Researcher: What surface of the target does this antibody Fv cover?

Modeller: The target is a DUF3168 domain-containing protein from Enterobacteriaceae. The Fv covers its N-terminal helix, the loop after it, and another loop further along the chain. Every structure and outcome here is computed, with nothing measured.

Researcher: The target's sequence is MHADFYSLITSLIDIPLYPDFVPESATLPAASYLLVSAPEERTLDDNADLQTEGWQIRISGTTRAEANTLADQLRTGLRGAKSAVYQRIVIDSRTDESRTPGLNVAAVRIDITATLRTVS

The starting Fv is VH: EVQLVESGGGLVQPGGSLRLSCEASEINVGDYTMNWVRQAPGKGLEWVSIIFGDGDINYADSVKGRFTISRDNSKNTMYLQMNSLRAEDTAVYYCARQGRYYSLNFWGQGTLVTVSS VL: QSVLTQPPSVSAAPGQKVTISCSGSSSLMEYNSVSWYQQLPGTAPKLLIYDDDKRASGIPDRFSGSKSGTSATLGITGLQTGDEADYYCGTFDELLFRSVFGGGTKLTVL

A model of the two together, with the target as the first chain:
């Protein structure tokens, strides 16, 4: 599951991708990814080989323009993606995050819902 | 500019072992998905192995169980440990970095491995 | 018996146009991006085209790519003697997490 999502995101934005958060020591630009929801139980009893996952991706740049360009690349790639694994990807929201006091970092958070077919 | 430099190729007998190295510059090898691709003399490109930035690994069926991909981030180097070498493993071995849309956007110059009795 | 099929060779005169085809199964071609690589004699491969039709940085616009159904095409216009090389298509199989290359096409400029 994480390997599939990691592979997809790094195929769309060519920057380092870290679990959970971008480390303070990381060279920018960089991004992080976080699974924020995954159902423990299926909502459909029959024929449901599909899982729905909620992800947050946070893109950190040295400038707002850099962060925005990368977020646009990701959004465009996600909308155009055809994948044997991911049946549907919906961008739920995009949030420009405020600069962190004392750090020169501009960030964009992208919240997505990904539907994938569970295969063996 | 990003540069990848392979080393460790050479002449080895069947059943022998070699370890190839791919040293990166301008990038941290552990931050990117990296590949080994080989090319037998006069033949086409054959994918060998991949290590994703998150550490997941895969191999071509022809090398599975004999080859091991790894990396040492402190040396900024990816490795390919090749055991139980066969004549059909004779090739130039390239390391390559994955870019957008799974393309291989940076390649090293290659290192020749010759397996011959 | 390459999973991706390319003609073994093509040729054309300087200044002409040539196309190189790459075909495979629907599961590979319809669900995965196609890339194209140039390998000049004695050198490593170089990325030309990614995501079916996008040129890599520094690649002149006389190189183009397209994909329709199970077939991808590399086009080269204004052919130069320096274009004489081997050309490979490639995809990444997302189900099996492996890259796949075509058998290669030798371009001769006559």
């Amino acid at each position: 599951m994480h390997a599939d999502f990691y592979s997809l995101i790094t195929s769309l934005i060519d920057i380092p991708l870290y679990p959970d958060f971008v480390p303070e020591s990381a060279t920018l630009p960089a991004a992080s990814y976080l699974l924020v929801s995954a159902p423990e139980e299926r909502t459909l009893d029959d024929n449901a080989d599909l899982q729905t996952e909620g992800w947050q991706i946070r893109i950190s740049g040295t400038t707002r323009a850099e962060a925005n360009t990368l977020a646009d690349q990701l959004r465009t790639g996600l909308r155009g993606a055809k994948s044997a694994v991911y049946q549907r990807i919906v961008i739920d929201s995009r949030t420009d995050e405020s600069r962190t006091p004392g750090l020169n970092v501009a960030a964009v958070r992208i919240d997505i819902t990904a539907t994938l077919r569970t295969v063996s | 500019e990003v540069q990848l430099v392979e080393s460790g190729g050479g002449l080895v007998q069947p059943g022998g072992s070699l370890r190839l190295s791919c040293e990166a510059s301008e990038i941290n090898v552990g931050d990117y998905t990296m590949n080994w691709v080989r090319q037998a003399p006069g033949k086409g490109l054959e994918w060998v192995s991949i290590i994703f930035g998150d550490g997941d690994i895969n191999y071509a069926d022809s090398v599975k169980g004999r080859f091991t991909i790894s990396r040492d981030n402190s040396k900024n180097t990816m490795y390919l440990q090749m055991n139980s070498l066969r004549a059909e493993d004779t090739a130039v071995y390239y390391c390559a970095r994955q870019g957008r849309y799974y393309s291989l956007n940076f390649w090293g110059q290659g290192t020749l491995v010759t397996v011959s009795s | 018996q390459s999973v991706l099929t390319q003609p073994p060779s093509v040729s054309a005169a300087p200044g002409q146009k040539v196309t190189i085809s790459c075909s495979g199964s629907s599961s590979l071609m319809e669900y995965n991006s196609v890339s194209w690589y140039q390998q000049l004699p004695g050198t490593a491969p170089k990325l030309l085209i990614y995501d079916d039709d996008k040129r890599a940085s520094g690649i002149p616009d006389r190189f183009s790519g397209s994909k329709s159904g199970t077939s991808a095409t590399l086009g080269i216009t204004g052919l130069q003697t320096g274009d004489e090389a081997d050309y490979y298509c490639g995809t990444f199989d997302e189900l099996l997490f492996r890259s796949v290359f075509g058998g290669g096409t030798k371009l001769t400029v006559l």

H: and L: mark the heavy and light chains, each numbered sequentially; unprefixed residues are the target's. Does H:Tyr101 to Val give a tighter or looser binder?

Modeller: Far looser, by prediction. In CDR-H3, the tyrosine rests against Leu12 and forms a backbone hydrogen bond with Ser11. With valine, no reliable complex emerges. Short and branched, it probably cannot replace the ring against the helix.

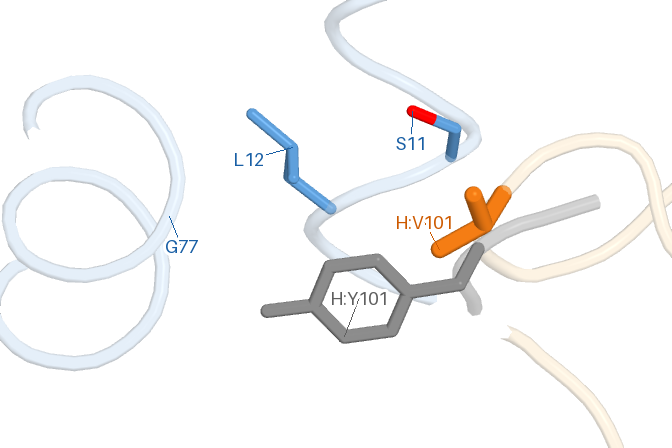
H:Tyr101 to Val beside Ser11, Leu12 and Gly77, with the old side chain gray, the new one orange and target residues blue. These views use one predicted model apiece and draw its polar contacts as dashes; the text counts only contacts that most of the models share.

Researcher: Would H:Asp54 to Leu with H:Arg100 to Leu hurt?

Modeller: Likely no real effect, so the lead stays. In CDR-H2, H:Leu54 adds Pro19 and Tyr33 to the aspartate's Tyr6 contact. H:Leu100 lies along Leu12, Ile13 and Asp14, giving up arginine's Gln73 contact and hydrogen bond to the Leu12 backbone. Gains and losses may cancel.

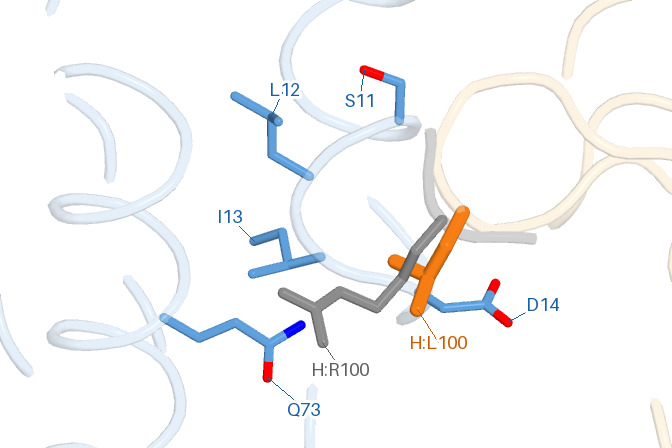
H:Arg100 to Leu, with Ser11, Leu12, Ile13, Asp14 and Gln73.

Researcher: Your verdict on H:Tyr101 to Glu with L:Glu94 to Arg?

Modeller: Much looser in the prediction, with no dependable placement on the target. The edits remove the ring on Leu12 and the CDR-L3 glutamate that hydrogen-bonds to Ser83. Losing the tyrosine could suffice, given the valine result, but this step cannot separate them.

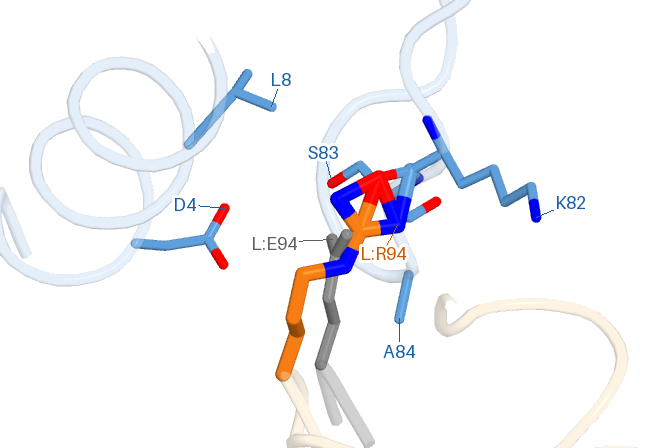
L:Glu94 to Arg, with Asp4, Leu8, Lys82, Ser83 and Ala84.

Researcher: How does H:Asn105 to Lys stack up against the current lead?

Modeller: Ahead in predicted binding, so it becomes the lead. This CDR-H3 asparagine's hydrogen bond to Asp14 turns into a salt bridge. H:Arg97 already pairs with that carboxylate, and more positive charge plausibly suits it.

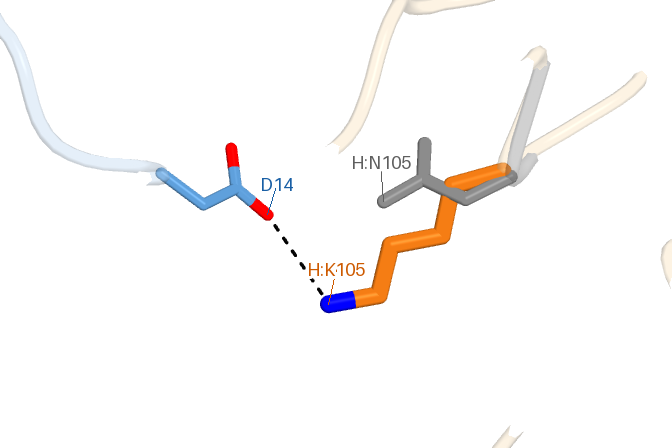
H:Asn105 to Lys, with Asp14.

Researcher: With H:Asp54 to Leu and L:Tyr31 to Leu, would binding suffer?

Modeller: Yes, it is expected to, and both are dropped. H:Leu54 again reaches Pro19 and Tyr33, but H:Phe52 loses Ser7. In CDR-L1, the tyrosine spans Lys82, Ser83 and Ala84, whereas leucine meets only Ala84. New salt bridges from L:Asp51 and L:Asp52 to Lys82 apparently don't compensate.

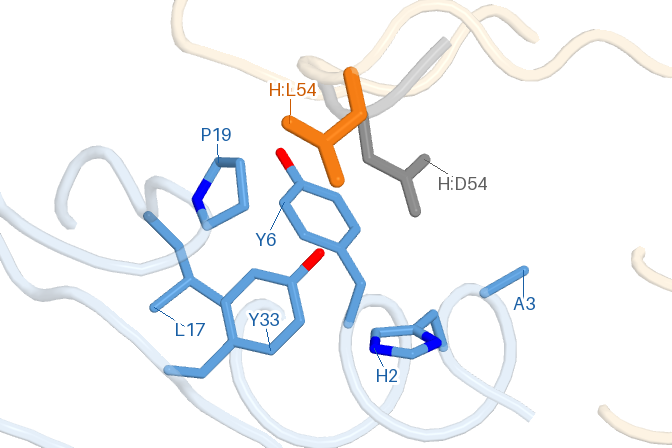
H:Asp54 to Leu, with His2, Ala3, Tyr6, Leu17, Pro19 and Tyr33.

Researcher: Does H:Phe52 to Met with L:Glu94 to Gln compromise binding?

Modeller: No, it's a predicted improvement, and both carry forward. Methionine lies on Tyr6 and Ser7, as phenylalanine does. Glutamine loses the Ser83 hydrogen bond and just grazes Lys82, Ser83 and Val85, while L:Phe97 leaves Asp4. These contacts don't explain the gain, and neither edit can claim it alone.

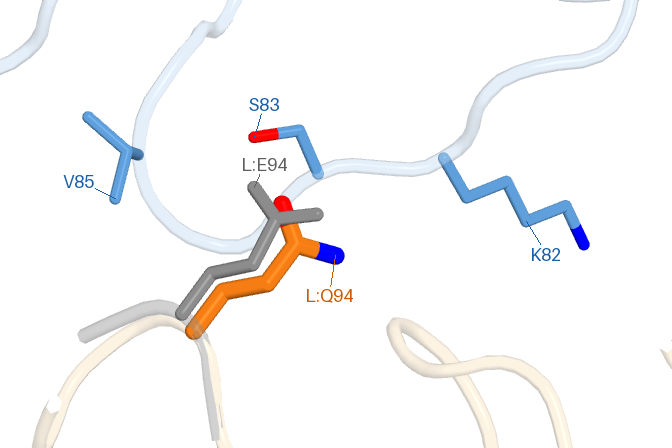
L:Glu94 to Gln, with Lys82, Ser83 and Val85.

Researcher: Is the variant with H:Asp56 to Thr and H:Tyr102 to Arg tighter or looser?

Modeller: Tighter, as modelled, making it the current lead. H:Thr56 keeps the Ala3 contact. H:Arg102 still hydrogen-bonds to Ser7 and touches Ser11, though the bond to Ser7's backbone goes. Meanwhile L:Gln94 bonds to the Ala84 backbone and L:Phe97 settles against Ala3 and Asp4. Together, the edits may seat the light chain better.

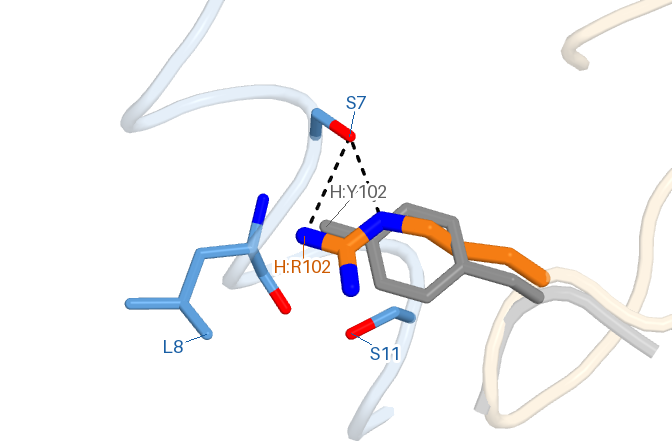
H:Tyr102 to Arg, with Ser7, Leu8 and Ser11.

Researcher: Would H:Asp54 to Gly hurt?

Modeller: Yes, it's predicted to hurt badly. Side-chain packing on Tyr6 gives way to a backbone hydrogen bond, and H:Thr56 loses Ala3. Glycine may leave CDR-H2 too flexible, despite added light-chain contacts with Ser7 and Ser83.

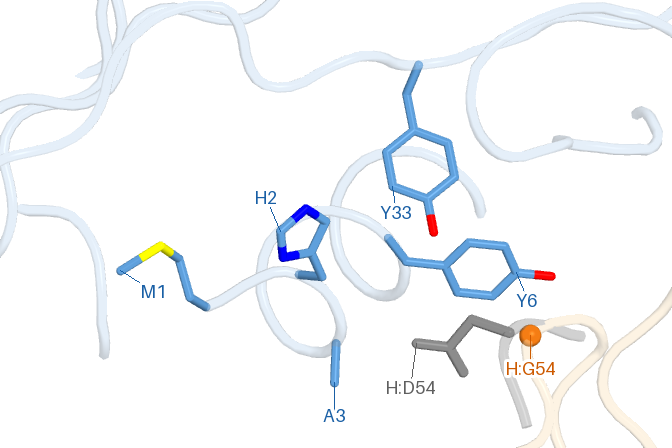
H:Asp54 to Gly, with Met1, His2, Ala3, Tyr6 and Tyr33.

Researcher: And H:Asp54 to Ile: tighter, looser or the same?

Modeller: Looser, by prediction. Isoleucine touches Ala3 as well as Tyr6, but H:Thr56 and L:Phe97 lose Ala3, and L:Leu95 loses Ala84. With the leucine and glycine results, this suggests aspartate helps position its neighbours in a way extra hydrophobic contact doesn't replace.

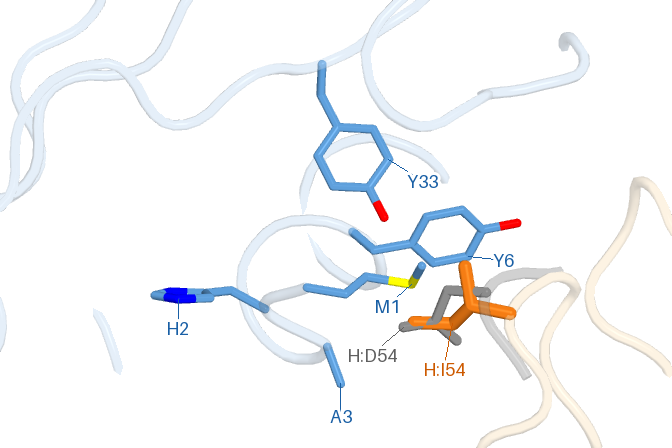
H:Asp54 to Ile, with Met1, His2, Ala3, Tyr6 and Tyr33.

Researcher: How does H:Arg97 to Val compare with the current lead?

Modeller: Far behind in computed binding, with no credible docked arrangement. Valine has neither the reach nor the charge for arginine's salt bridge to Asp14. That pairing looks like an anchor, one H:Lys105 cannot supply alone.

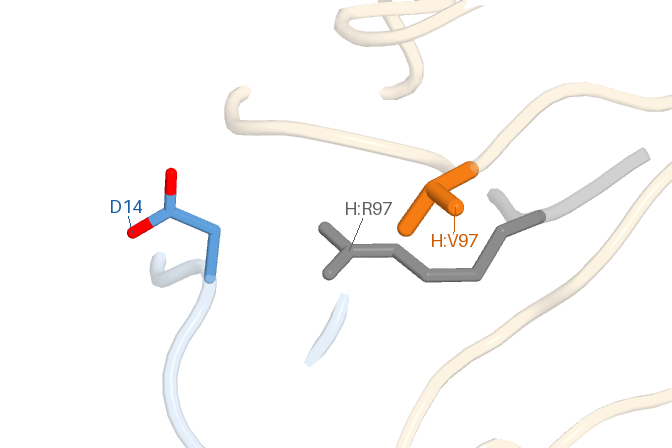
H:Arg97 to Val, with Asp14.

Researcher: Would binding suffer with L:Tyr31 to Val and L:Leu95 to Phe?

Modeller: No, it is expected to hold steady, and the lead is unchanged. Valine keeps tyrosine's contacts with Ser83 and Ala84, and phenylalanine meets Ala84 as leucine does. This edge seems to accept different side-chain sizes.

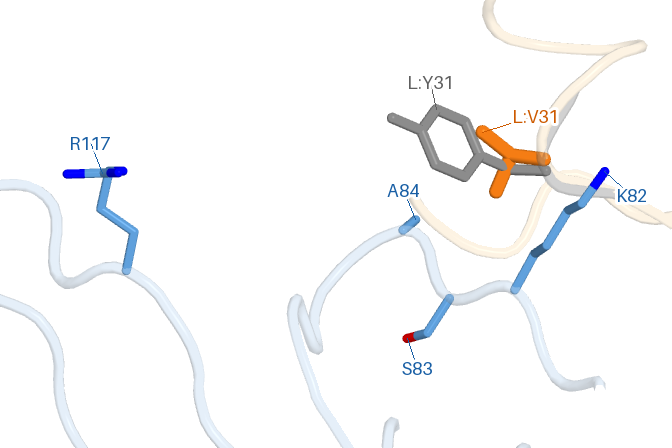
L:Tyr31 to Val, with Lys82, Ser83, Ala84 and Arg117.

Researcher: Does H:Tyr32 to Lys with L:Tyr31 to Val compromise it?

Modeller: Yes, severely in the prediction, which finds no trustworthy binding mode. Since L:Val31 is tolerated in the previous pairing, suspicion falls on the lysine. It replaces a CDR-H1 ring resting on Pro16, and a flexible, charged chain is probably a poor partner for proline.

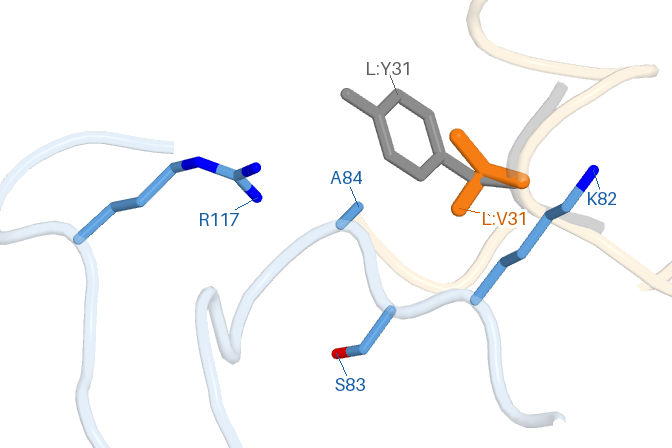
L:Tyr31 to Val laid onto the earlier design's pose, with Lys82, Ser83, Ala84 and Arg117.

Researcher: Is H:Arg102 to Tyr with H:Lys105 to Ala tighter or looser?

Modeller: Neither; predicted affinity roughly matches the lead, which stays. Tyrosine lies against Ser7 and Ser11 without arginine's hydrogen bond, alanine gives up the Asp14 salt bridge, and L:Gln94 loses its bond to Ala84. The contacts don't explain the tie, but neither positive charge appears indispensable.

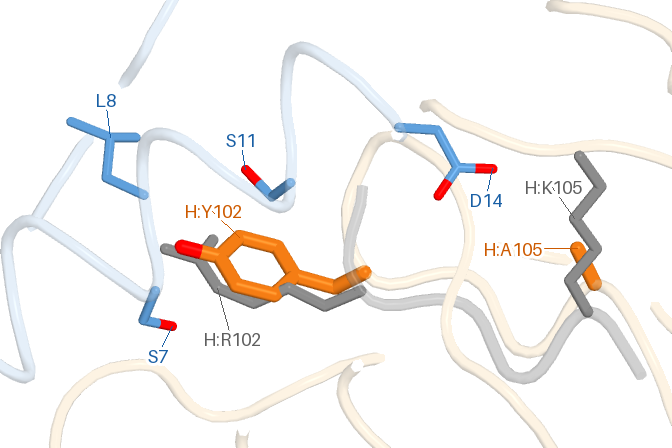
H:Arg102 to Tyr and H:Lys105 to Ala, with Ser7, Leu8, Ser11 and Asp14.

Researcher: Would H:Asp31 to Glu with H:Thr56 to Ile hurt?

Modeller: Yes, a large loss is predicted. In CDR-H1, glutamate keeps the Pro16 contact and Tyr18 hydrogen bond, adding packing on Tyr18. Isoleucine still meets Ala3, but L:Phe97 loses Ala3 and Asp4. Either larger side chain might shift the fit, though the contacts hardly account for such a drop.

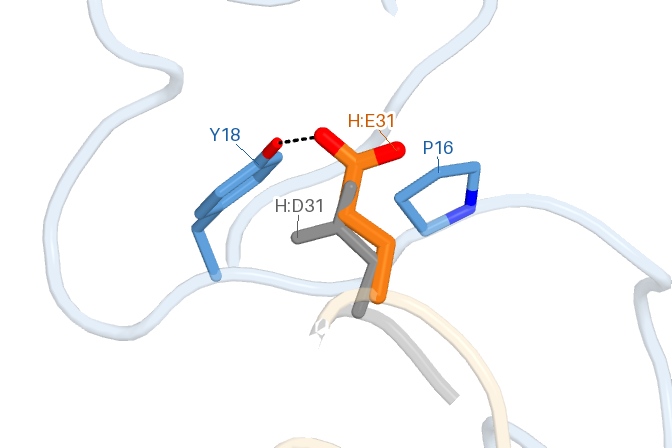
H:Asp31 to Glu, with Pro16 and Tyr18.

Researcher: Which design comes out best overall?

Modeller: The one carrying H:Met52, H:Thr56, H:Arg102, H:Lys105 and L:Gln94. It is predicted to bind far better than the start, with a confidently modelled interface.

Its sequence is VH: EVQLVESGGGLVQPGGSLRLSCEASEINVGDYTMNWVRQAPGKGLEWVSIIMGDGTINYADSVKGRFTISRDNSKNTMYLQMNSLRAEDTAVYYCARQGRYRSLKFWGQGTLVTVSS VL: QSVLTQPPSVSAAPGQKVTISCSGSSSLMEYNSVSWYQQLPGTAPKLLIYDDDKRASGIPDRFSGSKSGTSATLGITGLQTGDEADYYCGTFDQLLFRSVFGGGTKLTVL

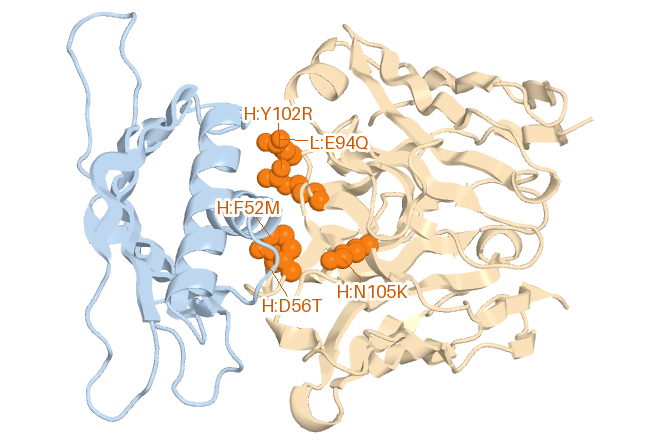
The whole final complex, target pale blue and binder pale orange, with side chains that differ from the start as orange spheres.

Researcher: So what does this target want from a binder?

Modeller: The predictions favor H:Arg97's positive charge on Asp14, H:Tyr101's ring on Leu12 and, less directly, H:Tyr32's ring on Pro16. Near Ala3, Tyr6 and Ser7, they favor keeping H:Asp54, flanked by H:Met52 and H:Thr56, though those last gains come from paired edits. H:Lys105 on Asp14 helps but seems optional, H:102 accepts arginine or tyrosine, and the light chain tolerates some variety around Ser83 and Ala84. They disfavor removing the anchoring charge or rings, putting glycine or bulky hydrophobes at H:54, and enlarging H:Asp31 and H:Thr56 together.